A glutamate juts from a helix of the target, with a histidine about a turn away and a patch of nonpolar side chains alongside. The target is the [ribosomal protein bS18]-alanine N-acetyltransferase from Alphaproteobacteria, and the binder is a nanobody. All structures and binding outcomes here are computed, and none has been measured.

Target sequence: MISVIKKDAFGGLADLHARCFPRGWSSTELAQLAAEPGVIALSAGTPRAAGFILVRVALDEAEVLTLATDPDRRRAGIGRSLLAEALTEARHAGAKTAFLEVSDQNAAAISLYQSAGFVQGGRRRAYYPDGSDALVMEKTLGE

Starting nanobody: EVQLVESGGGLVQAGGSLRLSCVASGITIDNRLMAWYRQPPGNERDWVATILRLGTYYADSVKGRFTVSRDNAKNTLYLQMNSLEPEDTATYYCWDNRGRIWGQGTLVTVSS

A model of the two together, with the target as the first chain:
Amino acid sequence: MISVIKKDAFGGLADLHARCFPRGWSSTELAQLAAEPGVIALSAGTPRAAGFILVRVALDEAEVLTLATDPDRRRAGIGRSLLAEALTEARHAGAKTAFLEVSDQNAAAISLYQSAGFVQGGRRRAYYPDGSDALVMEKTLGE
Amino acid sequence: EVQLVESGGGLVQAGGSLRLSCVASGITIDNRLMAWYRQPPGNERDWVATILRLGTYYADSVKGRFTVSRDNAKNTLYLQMNSLEPEDTATYYCWDNRGRIWGQGTLVTVSS
Repeated sequence: MISVIKKDAFGGLADLHARCFPRGWSSTELAQLAAEPGVIALSAGTPRAAGFILVRVALDEAEVLTLATDPDRRRAGIGRSLLAEALTEARHAGAKTAFLEVSDQNAAAISLYQSAGFVQGGRRRAYYPDGSDALVMEKTLGE
Repeated sequence: EVQLVESGGGLVQAGGSLRLSCVASGITIDNRLMAWYRQPPGNERDWVATILRLGTYYADSVKGRFTVSRDNAKNTLYLQMNSLEPEDTATYYCWDNRGRIWGQGTLVTVSS
């Protein structure tokens, strides 16, 4: 079940984020982002979240800030469901285009975004600390 | 043309309640990301509450005391404010993210 992230959940979400990314974000950082105007913060699963997504809408663009799914509780489609619901919310918030940056070494994430209709629009060389490139991917959200 | 018009502000004693309204025209508010902000005298505008299609969330300072809701038939966003404190004194603004538009504001004064 996908729902809006409650304030007291960010500690557990920070733990989840740290298991998914080499540099996890703190609970304070996540909470600060979720409180920004135009940020959509959704989680999947109760009582312990199996994944979460943050998307920021500014003007007519949505940026996927992070998408994390629990590697030990992975179910088919949790990431896809979070992305679909967040992009629906983004469209209702005024976004006409969504974009994101993803490591060119993260084949699973790239495959997920491609299956959701994102296409590569650019590349930033040696963008991440491990020397990998960032792919810039985008999707038109429609009306 | 999109317009948001707030009303319902006024003078209230600490511990009291008020219900603010934001009537929208030129848009249908259903499913939209909308929010309430407030600007205390001499301070910057602070976020209060947000409503999405999937739910609502609140600033720490108002959690448990304030409730945001909407009535799609009246095209109106509400902010129910309970257990008001003098620190809640501010001009309250309605925000529509898609239109990037503010209302004119409604003043709430909470006396001790």

Residues are numbered sequentially along each chain, without an antibody numbering scheme. The glutamate is the target's E89 and the histidine is H92. The starting nanobody serves as the current lead until a variant outranks it.

The first variant carries R53D in CDR2, which is predicted to weaken affinity greatly. The binder's R53 forms salt bridges with the target's E85 and E89, and its backbone also hydrogen-bonds to E89. With aspartate, no reliable pose emerges. A negative charge facing these glutamates probably turns attraction into repulsion.

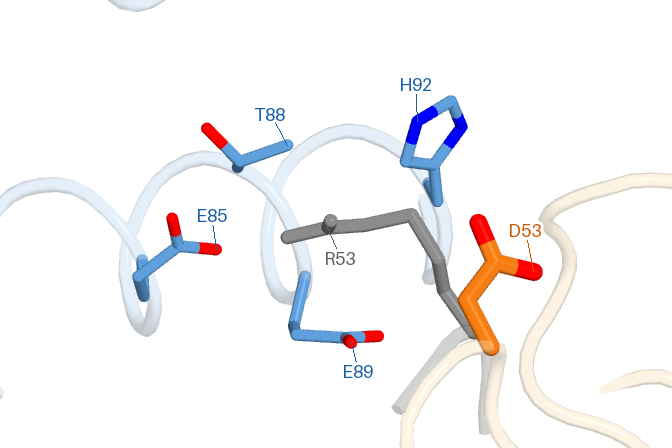
R53D laid onto the earlier pose near the target's E85, T88, E89 and H92, with the old side chain gray, the new one orange and target residues blue. Here and below, any dashes link polar atoms that lie close in one sampled model; the text counts only contacts that most of the models share.

Applied to the current lead, L33Y in CDR1 and Y57K in CDR2 together favor predicted binding. The binder's L33 touches the target's G38 and A93, and Y33 extends to the target's V57 as well. The binder's Y57 rests on the target's V4 and hydrogen-bonds to the backbone of V39. K57 instead lies along the target's P37 and bonds to the backbone of A34, E36 and V39, where carbonyl oxygens would suit its positive tip.

The pose also shifts: the binder's W47 and T50 meet the target's P37, while the binder's N31 leaves H92. Neither swap can take the credit alone, and both enter the current lead.

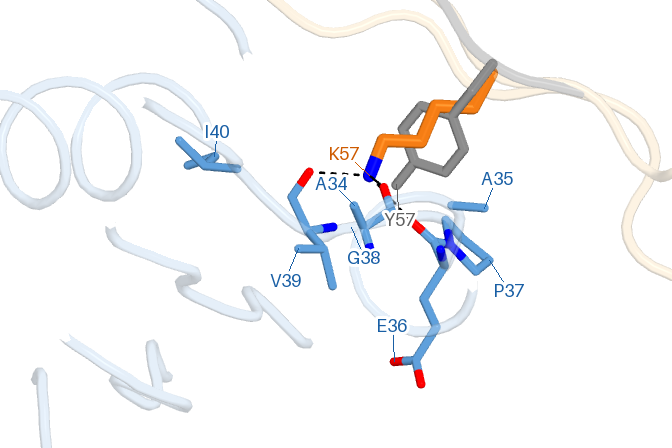
Y57K, with the old binder laid onto the new pose, beside the target's A34 through I40.

The binder is next altered by Y33D, and its predicted grip loosens sharply. Its Y33 covers the target's G38, V57 and A93, whereas the aspartate variant cannot be placed with confidence. A short, charged side chain is likely a poor cover for this nonpolar surface.

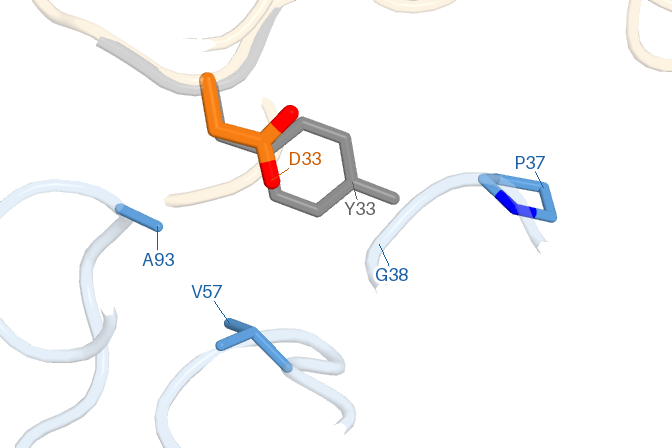
Y33D laid onto the earlier pose near the target's P37, G38, V57 and A93.

L54F, in CDR2, greatly weakens predicted affinity. In the current lead, the binder's L54 nestles against the target's V4 and E89. Phenylalanine is also hydrophobic, yet it yields no trustworthy pose, which suggests that a broad, rigid ring does not fit here.

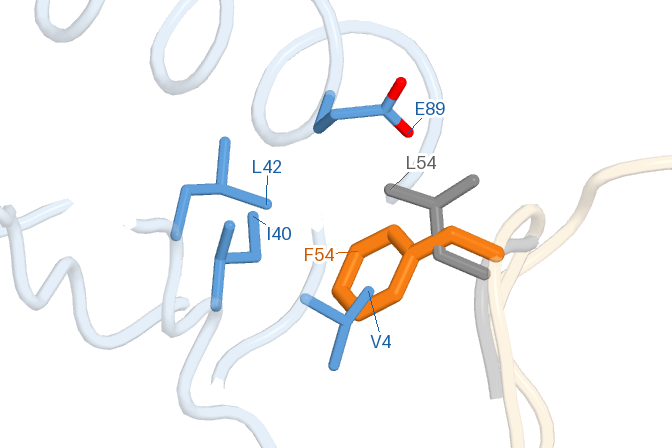
L54F near the target's V4, I40, L42 and E89.

Applied at the same position, L54M is roughly neutral for predicted binding. The binder's M54 keeps the contacts with the target's V4 and E89 and also reaches L42. A flexible nonpolar chain seems able to adapt to the space, but with no clear gain, the current lead keeps leucine.

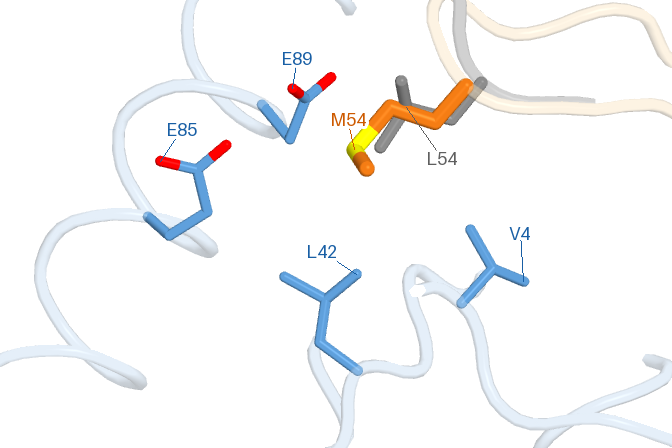
L54M near the target's V4, L42, E85 and E89.

With R53Y, the binder's modelled grip becomes far looser. In the current lead, R53 forms a salt bridge with the target's E89 and leans on H92. Tyrosine offers bulk and a hydroxyl but no charge, and the pose becomes uncertain. Taken with R53D, this suggests that avoiding repulsion is not enough and that arginine's positive charge matters.

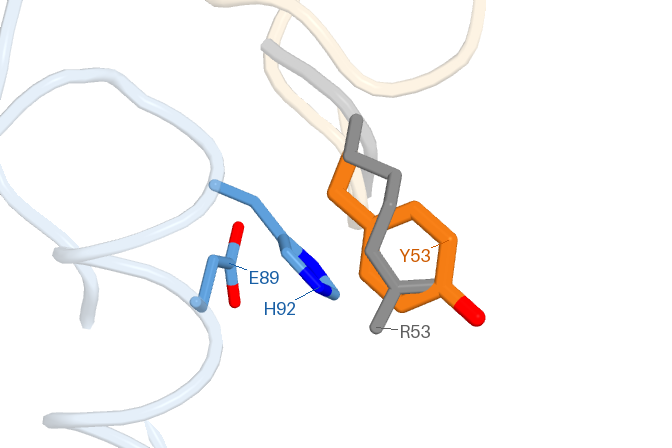
R53Y near the target's E89 and H92.

The CDR2 swap L52I improves predicted affinity. In the current lead, L52 only grazes the target's P37, V39 and A93, while I52 sits against V4 and E89. Moving the branch closer to the backbone apparently gives a better fit with the same atoms.

CDR1 adjusts too. The binder's N31 returns to the target's H92 and adds a backbone hydrogen bond. Its Y33 trades contact with the target's G38 and V57 for a hydrogen bond to the backbone of P37, a bond that the binder's T50 loses. I52 joins the current lead.

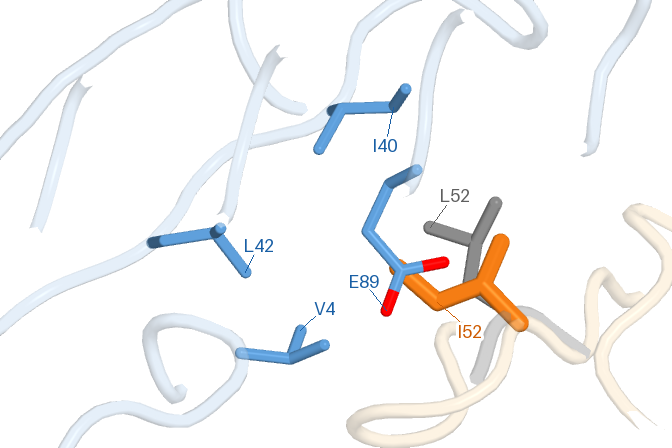
L52I, with the old binder laid onto the new pose, near the target's V4, I40, L42 and E89.

Applied to the current lead, N97G in CDR3 strongly disfavors predicted binding. The binder's N97 hydrogen-bonds to the backbone of the target's A93, which glycine merely brushes. The neighboring R98 loses its own backbone bond to A93, and the binder's N31 and K57 lose their packing against the target's H92 and P37, respectively. The asparagine may therefore steady more of the interface than it touches.

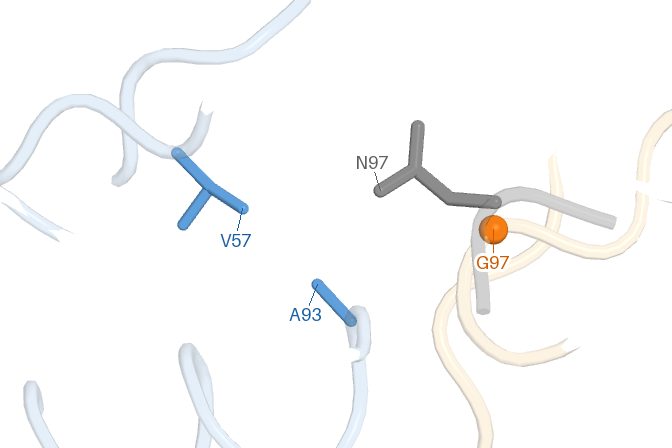
N97G near the target's V57 and A93.

The binder is then altered by I52V, and its predicted grip loosens. Valine keeps isoleucine's branching but is a carbon shorter, and it still meets the target's E89 while losing V4. The binder's R53 picks up the target's T88, but N31 loses its backbone bond to H92. Position 52 seems to need length as well as early branching, so isoleucine stays.

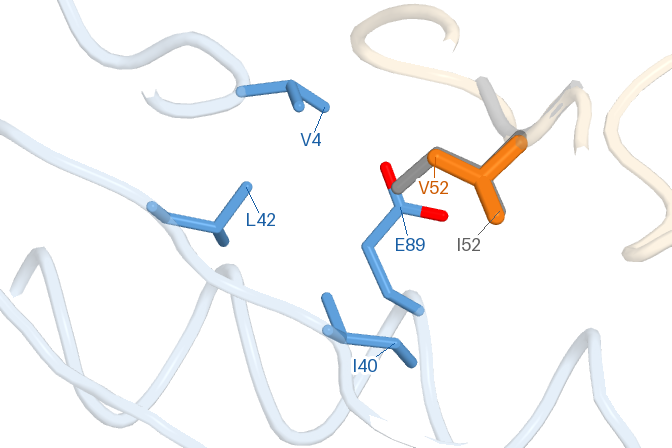
I52V near the target's V4, I40, L42 and E89.

R100D, in CDR3, weakens predicted affinity by a wide margin. The binder's R100 lies against the target's L59, while aspartate makes no lasting contact. Elsewhere, the binder's Y33 moves its hydrogen bonding from the target's P37 to G38 and V39, W47 leaves P37, and N31 loses its backbone bond to H92. Arginine's long side chain may supply reach that aspartate lacks.

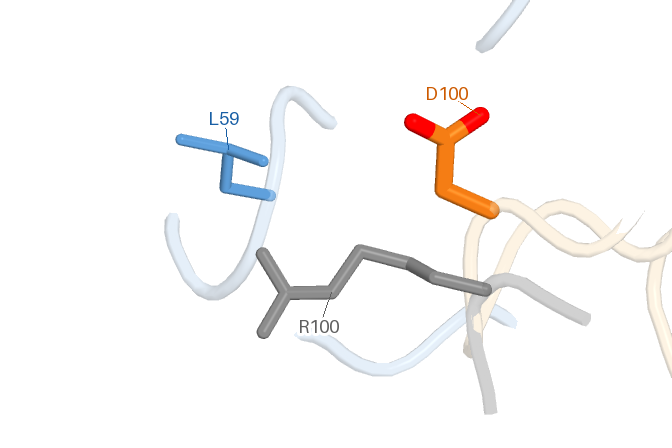
R100D near the target's L59.

R100I, applied to the same lead, strongly disfavors predicted binding. Isoleucine might seem a natural replacement for the binder's R100 opposite the target's L59, yet no dependable pose results. Both replacements shorten the side chain and remove its positive charge, so either property could matter. The contact with L59 alone does not explain so large a loss.

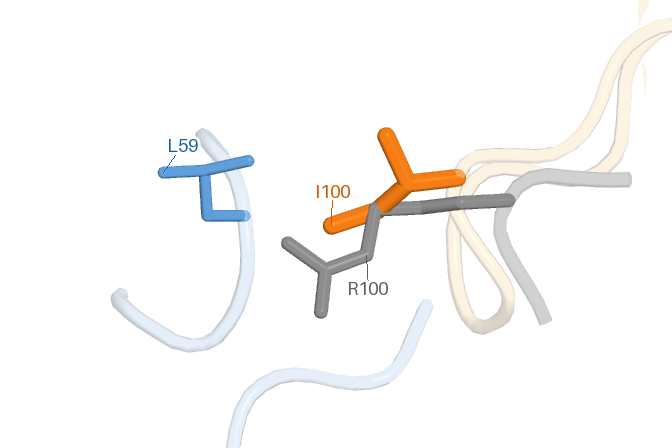
R100I near the target's L59.

When the binder is altered by Y33R, its predicted grip slackens greatly. By now Y33 hydrogen-bonds to the backbone of the target's P37 and rests on A93. Arginine is long and can donate hydrogen bonds, but the model finds no convincing placement. Alongside Y33D, this implies that the surface is poorly suited to a charge of either sign.

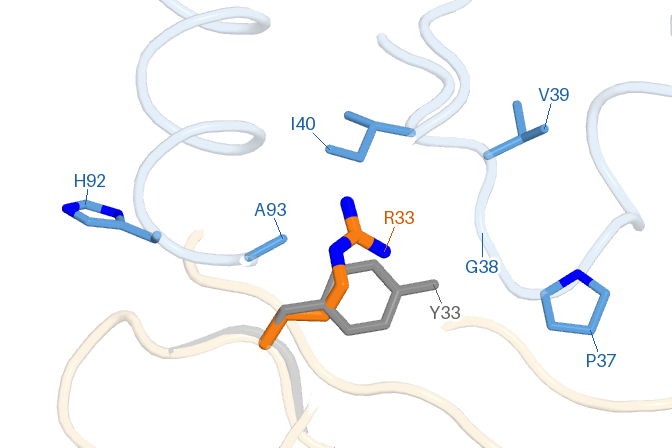
Y33R laid onto the earlier pose near the target's P37 through I40, H92 and A93.

L54E sharply weakens predicted affinity. In the current lead, the binder's L54 touches the target's L42 and E89, and its backbone hydrogen-bonds to E89. With glutamate, the pose is unresolved. The swap presumably puts a charge against nonpolar L42 and crowds it beside the like charge of E89.

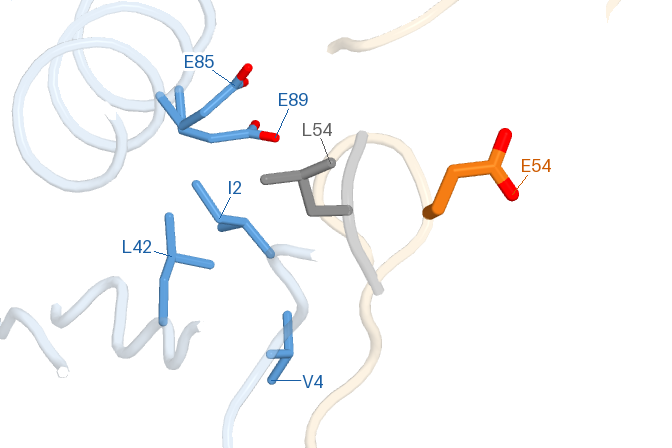
L54E laid onto the earlier pose near the target's I2, V4, L42, E85 and E89.

Applied to the current lead, R98P in CDR3 favors predicted binding. The binder's R98 touches the target's A93 and G94 and shares a backbone hydrogen bond with A93. Proline, which has no backbone NH, keeps only the packing against A93, while the binder's Y33 gains a backbone-to-backbone bond with the target's H92. The local contacts do not explain the gain, though proline may stiffen the loop in a useful shape. P98 is carried forward.

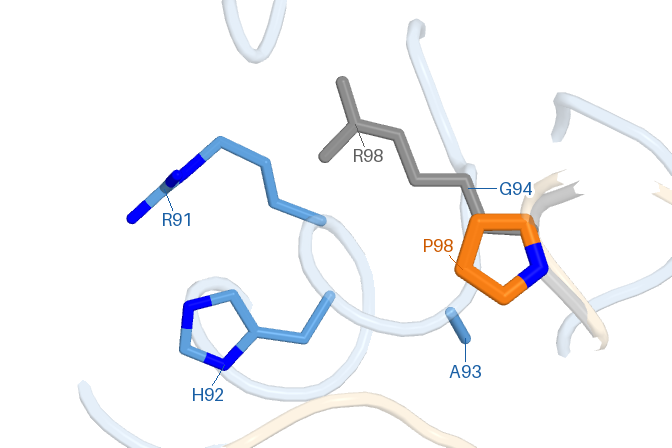
R98P near the target's R91, H92, A93 and G94.

The binder is altered by T56V in CDR2 together with N97Y in CDR3, and its predicted grip loosens greatly. Its position 56 only skims the target's V4 with either side chain. Y97 gives up asparagine's bond to the backbone of the target's A93, resting against that residue and bonding to the backbone of P37 instead. The binder's N31 and Y33 loosen their hold on H92, and K57 loses its packing against P37. The resemblance to N97G points toward position 97, but the paired swaps cannot be separated.

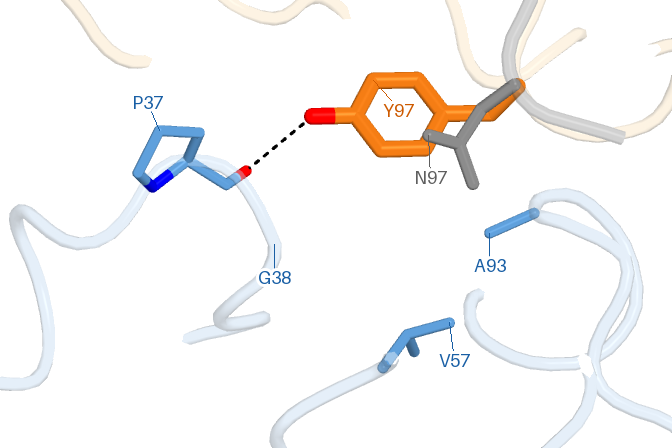
N97Y near the target's P37, G38, V57 and A93.

The best design overall carries L33Y, L52I, Y57K and R98P. Its predicted binding is far better than that of the starting nanobody, and its interface is modelled with confidence.

Final nanobody: EVQLVESGGGLVQAGGSLRLSCVASGITIDNRYMAWYRQPPGNERDWVATIIRLGTKYADSVKGRFTVSRDNAKNTLYLQMNSLEPEDTATYYCWDNPGRIWGQGTLVTVSS

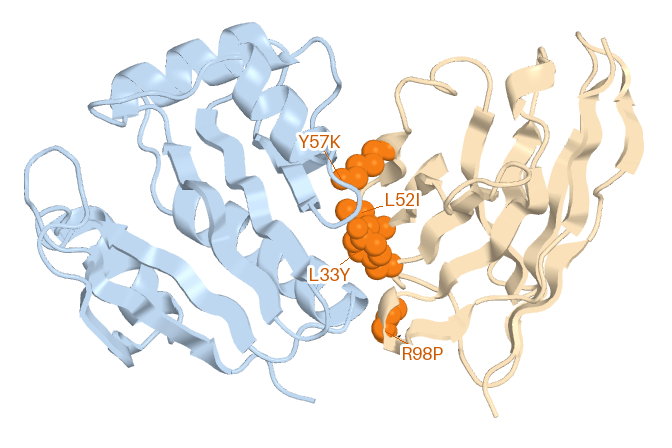
The final complex, with the target pale blue, the binder pale orange and the side chains that differ from the start as orange spheres.

The predictions favor a binder that surrounds the target's E89 with CDR2. Arginine at 53 pairs with E85 and E89, isoleucine at 52 reaches V4, and leucine or methionine at 54 covers the nonpolar patch around L42. Along the target's A34 to I40 stretch, they favor tyrosine at 33 and lysine at 57, introduced as a pair and both hydrogen-bonding to the target's backbone. In CDR3, they favor asparagine at 97 and proline at 98 against the target's A93, with arginine at 100 against L59. The binder's N31 at H92, W47 at P37, and D60 and K63 at K7 complete the modelled interface, though no swap tests them.

The same predictions argue against acidic or aromatic replacements at binder positions 53 and 54, a charge at 33, a shorter side chain at 52, and giving up either the asparagine at 97 or the arginine at 100.